# Mutations in a nanobody designed against a DUF4124 domain-containing protein of Comamonas kerstersii

Target sequence: MQAAPETSAPDQDKAREAAQRKAEEDERKKHEARQAEVRRSNCQRARAMQASLQSGALHAYVNEKGERGLMTDAQRQAELQRTQAAIKDNCR

Starting nanobody, numbered sequentially rather than by an antibody scheme: EVQLVESGGGLVQAGGSLRLSCVASGITSGLLGMAWYRQPPGNERDWVATILGLTENYADSVKGRFTVSRDNAKNTLYLQMNSLEPEDTATYYCWDVNSDIWGQGTLVTVSS

Predicted starting complex, target first:
Amino acid sequence: MQAAPETSAPDQDKAREAAQRKAEEDERKKHEARQAEVRRSNCQRARAMQASLQSGALHAYVNEKGERGLMTDAQRQAELQRTQAAIKDNCR
Amino acid sequence: EVQLVESGGGLVQAGGSLRLSCVASGITSGLLGMAWYRQPPGNERDWVATILGLTENYADSVKGRFTVSRDNAKNTLYLQMNSLEPEDTATYYCWDVNSDIWGQGTLVTVSS
């Protein structure tokens, strides 16, 4: 018999525990999916940045105070290093 | 030719939220260096936030309340504005670093 018309308290406790485990598993899967999407987005952005830095398509820079200037060689190398680390971390 | 069009402005109560959009066309660098500025009534244009690659920078007055982001598939830059204050009232402009091109702006009014 899978279910009686009326279940005892221990049977209801088992059902509640199973539903709780299922809900926790579902939440873990949702979190993992959100993290995977973030990594994919970061990977795409990092690869695009690398290509632009290497080709010279991005030639202007904005500092942490919002001031624009031409990208120096030092700034380009720093951005390339940051971008390469992001690729390693996000593109597997 | 780069073109930027802002939208999403409007009237909002203090404490509220608003999301601005900036749709770009003609950008060869793919939204890699863009920023938001704002011009309060009767004042100069002030820097709000910049996104350069994966790096985001914010003016002190908006840190923790505003978030810049982008969707490269839609060629759109966003500004999520939370916990809005009357002092945030301004015309908001997006700006492309590489081309030095500005949008026409979208007005945000925050009432007390």

All structures and effects on binding are computed, and should be read as plausible estimates rather than measurements.

## T55Y and D100E

The mutations T55Y and D100E make the modelled interaction much weaker. In the parent sequence, CDR2 residue Thr55 grazes the target's Arg82, and CDR3 residue Asp100 rests against the target's Arg68. The mutant has no reliable placement, so the cause is unclear, although glutamate preserves the negative charge.

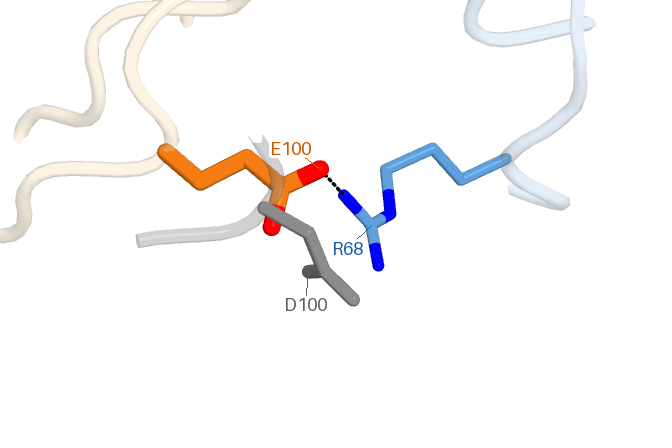
D100E near target Arg68, with the old side chain in gray, the new one in orange and target residues in blue. Here and below, any dashes link polar atoms that lie close in one sampled model; the description keeps to bonds found in a majority of the models.

## L32P and T55D

Predicted affinity is essentially unchanged by L32P and T55D, and neither is kept. In CDR1, Leu32 touches target Ala48 and Met49, whereas proline touches Met49, Ser52 and Leu58. The new Asp55 forms a salt bridge with target Arg82 but lies near the like-charged Glu79, which may cancel the benefit. Elsewhere, the binder's Glu56 pairs with target Arg45, while its Asn98 loses some contacts.

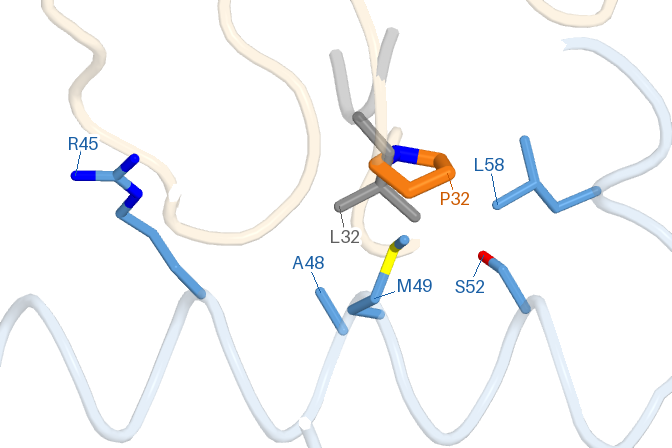
L32P with target Arg45, Ala48, Met49, Ser52 and Leu58.

## S29D and D100L

Combining S29D with D100L is expected to reduce affinity. Ser29 in CDR1 only brushes target Ser52, while leucine at binder position 100 removes a negative charge beside target Arg68. That lost attraction could matter, but the mutant's position is too uncertain to tell.

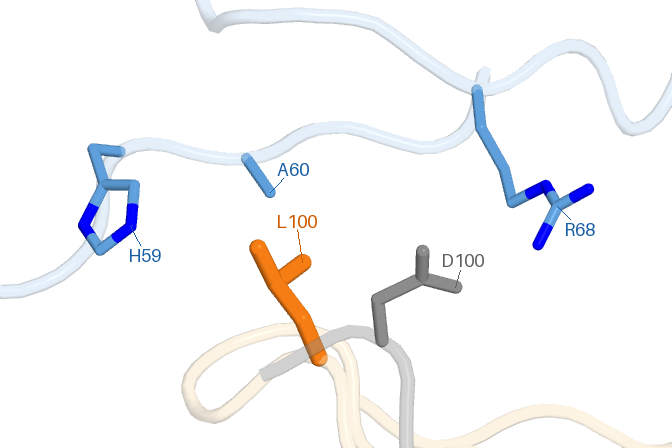
D100L with target His59, Ala60 and Arg68.

## T50L and N98Y

With T50L and N98Y, the modelled interaction gets weaker. The parent's Thr50, in CDR2, touches target Val62, and its Asn98, in CDR3, hydrogen-bonds to the target backbone at Ala57, His59 and Ala60. A bulky tyrosine probably cannot reproduce the bonds of a compact amide, though no dependable complex emerges to confirm this.

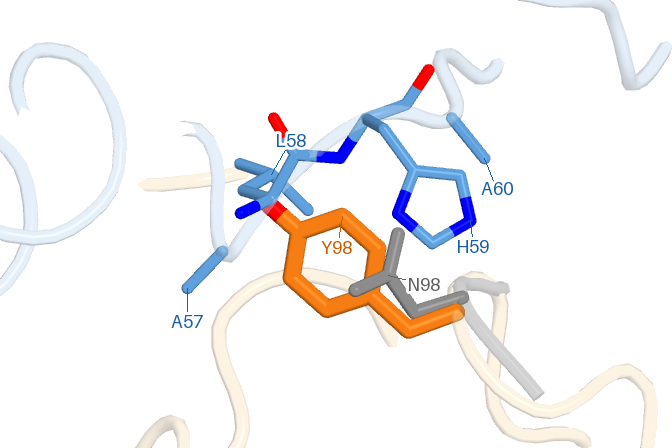
N98Y laid onto the parent's pose, with target Ala57, Leu58, His59 and Ala60.

## L52N and V97M

The L52N and V97M mutant is also expected to bind less tightly. Leu52 in CDR2 lies against target Met49 and Tyr61. Val97 in CDR3 covers target Ala60, Tyr61 and Val62 and makes a backbone hydrogen bond to Arg68. A polar asparagine or a longer methionine may suit this largely nonpolar surface poorly, but the mutant's contacts remain unresolved.

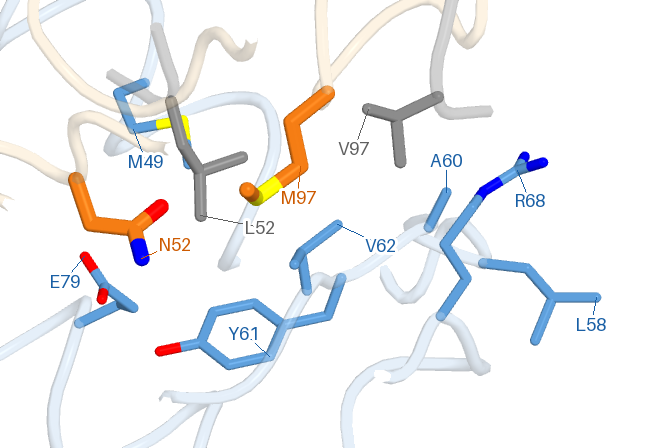
V97M and L52N with target Met49, Ala60, Tyr61, Val62 and Arg68.

## T50F and N57Y

T50F and N57Y strengthen the modelled interaction, and this mutant becomes the parent sequence. Where Thr50 meets only Val62 on the target strand, phenylalanine also reaches Tyr61. In CDR2, Asn57 lies against target Glu64, whereas tyrosine hydrogen-bonds to the helical residues Glu79 and Arg82. Its long reach and its hydroxyl, which can both donate and accept hydrogen bonds, plausibly suit this charged pair. Either mutation or both may account for the gain.

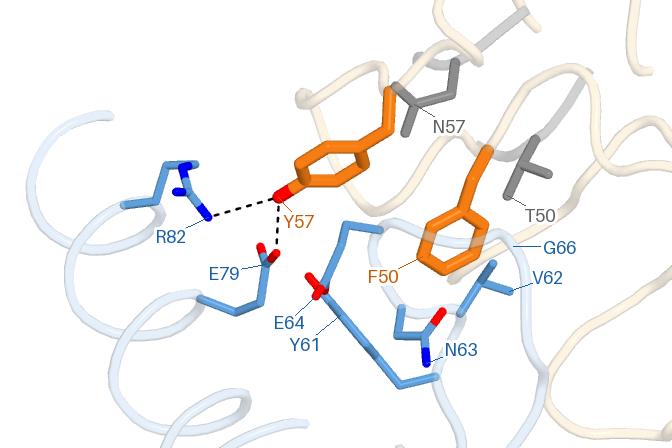
N57Y and T50F with target Tyr61, Val62, Glu64, Glu79 and Arg82.

## L54G and Y57T

A large drop in predicted affinity follows L54G and Y57T. Glycine removes the CDR2 side chain that leans on target Asn42 and Arg45, and threonine is probably too short to reach target Glu79 and Arg82. The mutant cannot be placed with confidence.

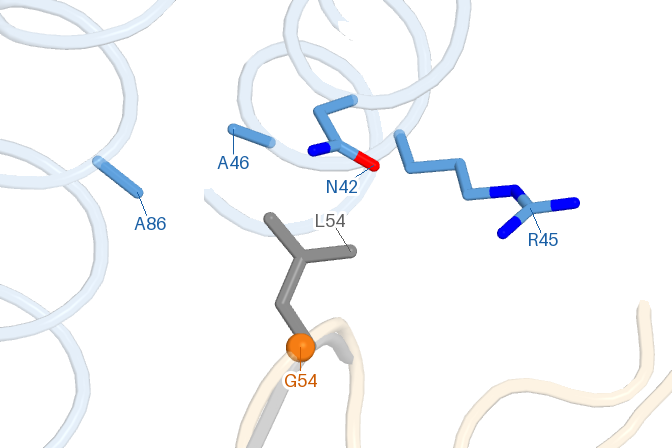
L54G laid onto the parent's pose, with target Asn42, Arg45, Ala46 and Ala86.

## F50G and L52I

The modelled interaction gets far weaker with F50G and L52I. Glycine makes no stable contact in place of the ring on target Tyr61 and Val62. Isoleucine touches those residues instead, giving up the leucine's contacts with target Met49, Leu58 and Glu79. The binder shifts and its Tyr57 loses its hydrogen bonds, suggesting that these nonpolar side chains help position the loop.

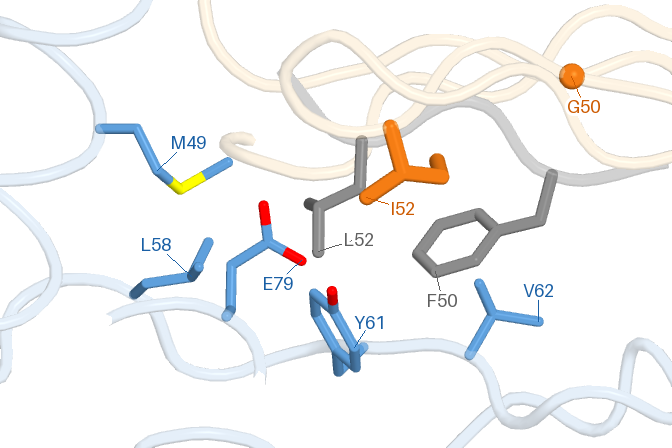
L52I and F50G with target Met49, Leu58, Tyr61, Val62 and Glu79.

## L32W and L54V

L32W together with L54V is expected to reduce affinity sharply. Tryptophan adds considerable bulk where the parent's Leu32 meets target Met49 and Ser52, and valine shortens the side chain facing target Asn42 and Arg45. Without a trustworthy complex, crowding and lost contact cannot be distinguished.

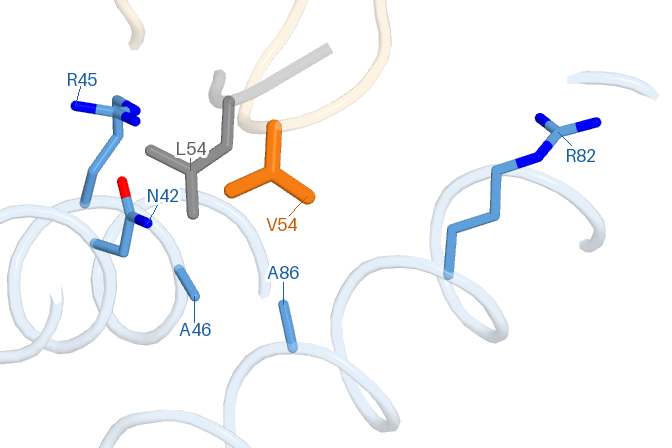
L54V with target Asn42, Arg45, Ala46, Arg82 and Ala86.

## F50W and Y57V

Introducing F50W and Y57V greatly weakens the modelled interaction and leaves the binding geometry uncertain. Tryptophan remains aromatic but may be too large for the space beside target Tyr61 and Val62. Valine lacks the hydroxyl that bonds to target Glu79 and Arg82, which could itself explain the decline.

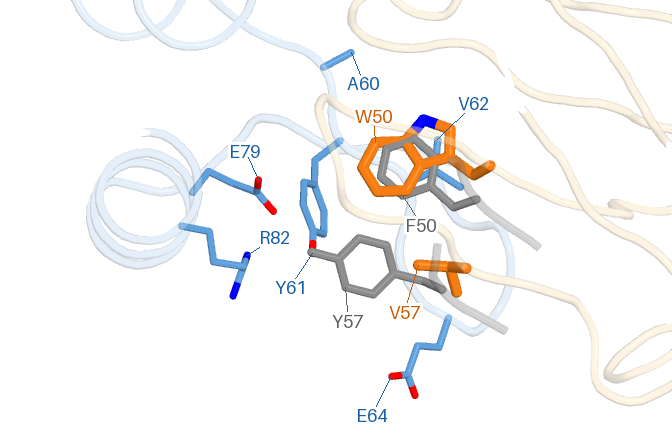
F50W and Y57V with target Tyr61, Val62, Glu64, Glu79 and Arg82.

## L54P and Y57P

The double proline mutant, L54P and Y57P, has much lower predicted affinity and no well-defined placement. It replaces both the leucine on target Asn42 and Arg45 and the tyrosine bonded to target Glu79 and Arg82. Proline also constrains the backbone and may distort CDR2.

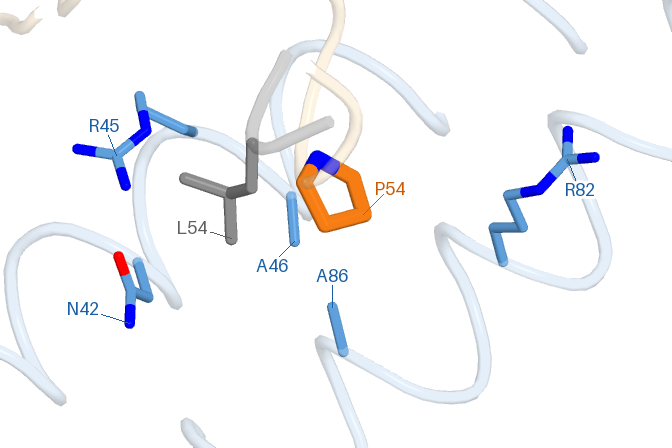
L54P with target Asn42, Arg45, Ala46, Arg82 and Ala86.

## L32Y, L52F and W95F

Together, L32Y, L52F and W95F are expected to enhance affinity, and all three pass into the parent sequence. The binder's Phe52 retains the leucine's contacts with target Met49, Tyr61 and Glu79, and exchanges Leu58 for His59 and Met71. A broad ring plausibly fits well among these methionines and aromatic residues.

At binder position 32, tyrosine touches target His59 rather than Met49 and Ser52. In CDR3, Phe95 keeps the tryptophan's contact with target Arg68 but not Val62. The binder's Tyr57 gains a hydrogen bond to target Tyr61, while its Asp100 loses a salt bridge to Arg68. The individual contributions cannot be separated.

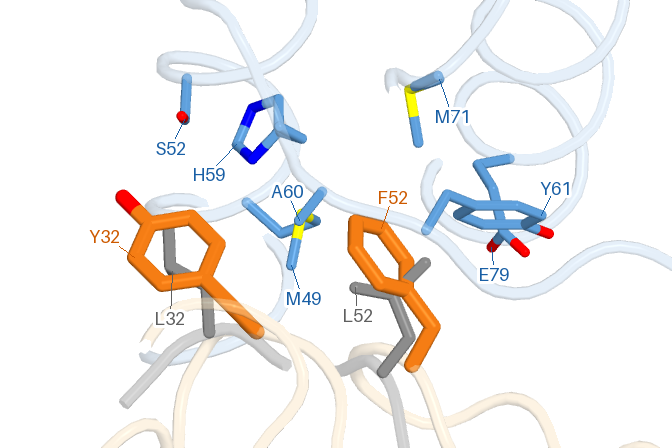
L52F and L32Y with target Met49, Ser52, His59, Tyr61, Met71 and Glu79.

## F50M and V97W

Under F50M and V97W, the modelled interaction weakens severely. The parent's Phe50 and Val97 share target Tyr61 and Val62, and Val97 also touches Ala60. A flexible methionine may cover this strand less well, and tryptophan may crowd it, but the mutant yields no reliable arrangement to inspect.

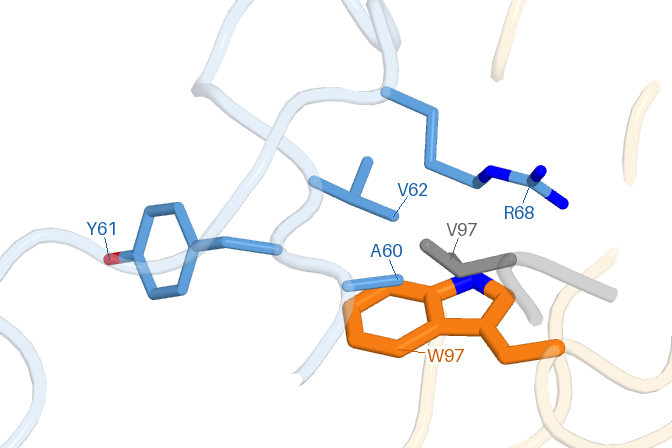
V97W with target Ala60, Tyr61, Val62 and Arg68.

## F50I and L54Y

F50I and L54Y are expected to reduce affinity substantially. Isoleucine keeps the phenylalanine's contact with target Val62 but loses Tyr61. The binder moves, and its Tyr54 lies against target Arg82, Thr83 and Ala86 rather than Asn42. Since the ring at position 50 is also gone, the decline need not reflect the tyrosine.

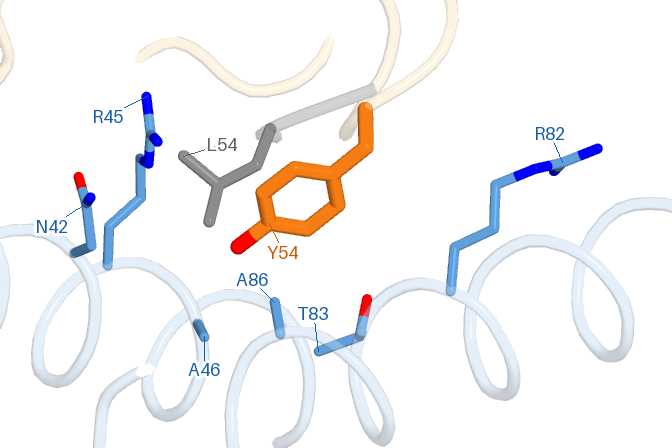
L54Y with target Asn42, Arg45, Ala46, Arg82, Thr83 and Ala86.

## F52Y, L54Q and Y57V

The modelled interaction is much weaker with F52Y, L54Q and Y57V. The binder's Tyr52 preserves the phenylalanine's contacts and adds a hydrogen bond to target His59. Its Gln54 leaves target Asn42 for Arg82 and Ala86, with a backbone hydrogen bond to Glu79. Its Val57 touches target Glu64, forfeiting the tyrosine's bonds to Tyr61, Glu79 and Arg82. That loss is a likely contributor, since every mutant that replaces Tyr57 fares far worse.

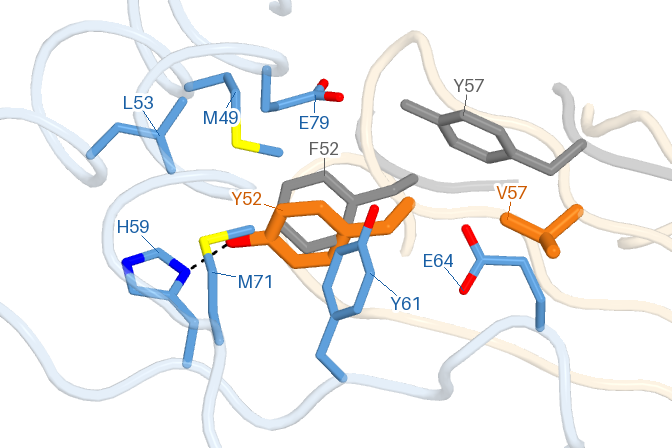
F52Y and Y57V with target Met49, His59, Tyr61, Glu64, Met71 and Glu79.

## G33N and L54F

G33N and L54F make the modelled interaction stronger, and both are retained. In CDR1, Gly33 has no lasting target contact, whereas asparagine hydrogen-bonds to the backbone of target Ala60, a bond that the binder's Asn98 now loses. Leu54 touches only target Asn42, but phenylalanine extends to Arg45, Ala46 and Ala86. The small alanines probably leave room for a ring on this helical surface, although neither mutation is tested alone.

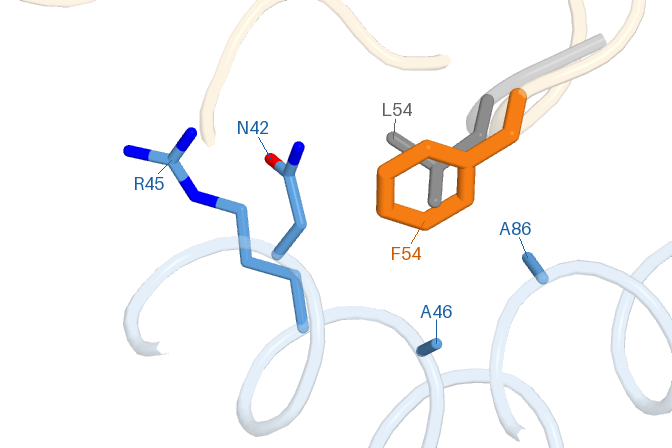
L54F with target Asn42, Arg45, Ala46 and Ala86.

## The final design

The best design carries L32Y, G33N, T50F, L52F, L54F, N57Y and W95F. Its interface is confidently modelled, and its predicted affinity is far higher than that of the starting nanobody.

Final sequence: EVQLVESGGGLVQAGGSLRLSCVASGITSGLYNMAWYRQPPGNERDWVAFIFGFTEYYADSVKGRFTVSRDNAKNTLYLQMNSLEPEDTATYYCFDVNSDIWGQGTLVTVSS

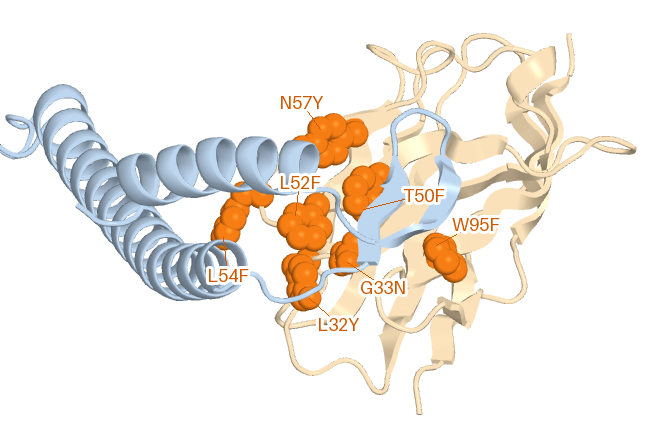
The final complex, with the target in pale blue, the binder in pale orange and side chains that differ from the start as orange spheres.

## What the target wants from a binder

The predictions favor an aromatic CDR2. Phenylalanine suits binder position 50 against target Tyr61 and Val62, position 52 among Met49, Leu53, His59, Tyr61 and Met71, and position 54 against Asn42, Arg45, Ala46 and Ala86. Position 57 favors tyrosine, whose hydroxyl reaches target Glu79 and Arg82.

Along the target strands, the models favor compact side chains: the binder's Asn33 bonds to the backbone of Ala60, and its Val97 covers Ala60 through Val62. Binder residues Val97 and Asn98 make backbone hydrogen bonds to target Arg68, which Phe95 and Asp100 also touch. Binder Tyr32 meets target Met49, while framework residues Tyr37 and Trp47 meet target Gly66.

Lower predicted affinity accompanies replacing Phe50 or Tyr57, shortening the side chain at 54, enlarging Val97 or Asn98, and substituting Asp100. These changes are best avoided, though each is seen only alongside other mutations, so the evidence applies more firmly to combinations than to single residues.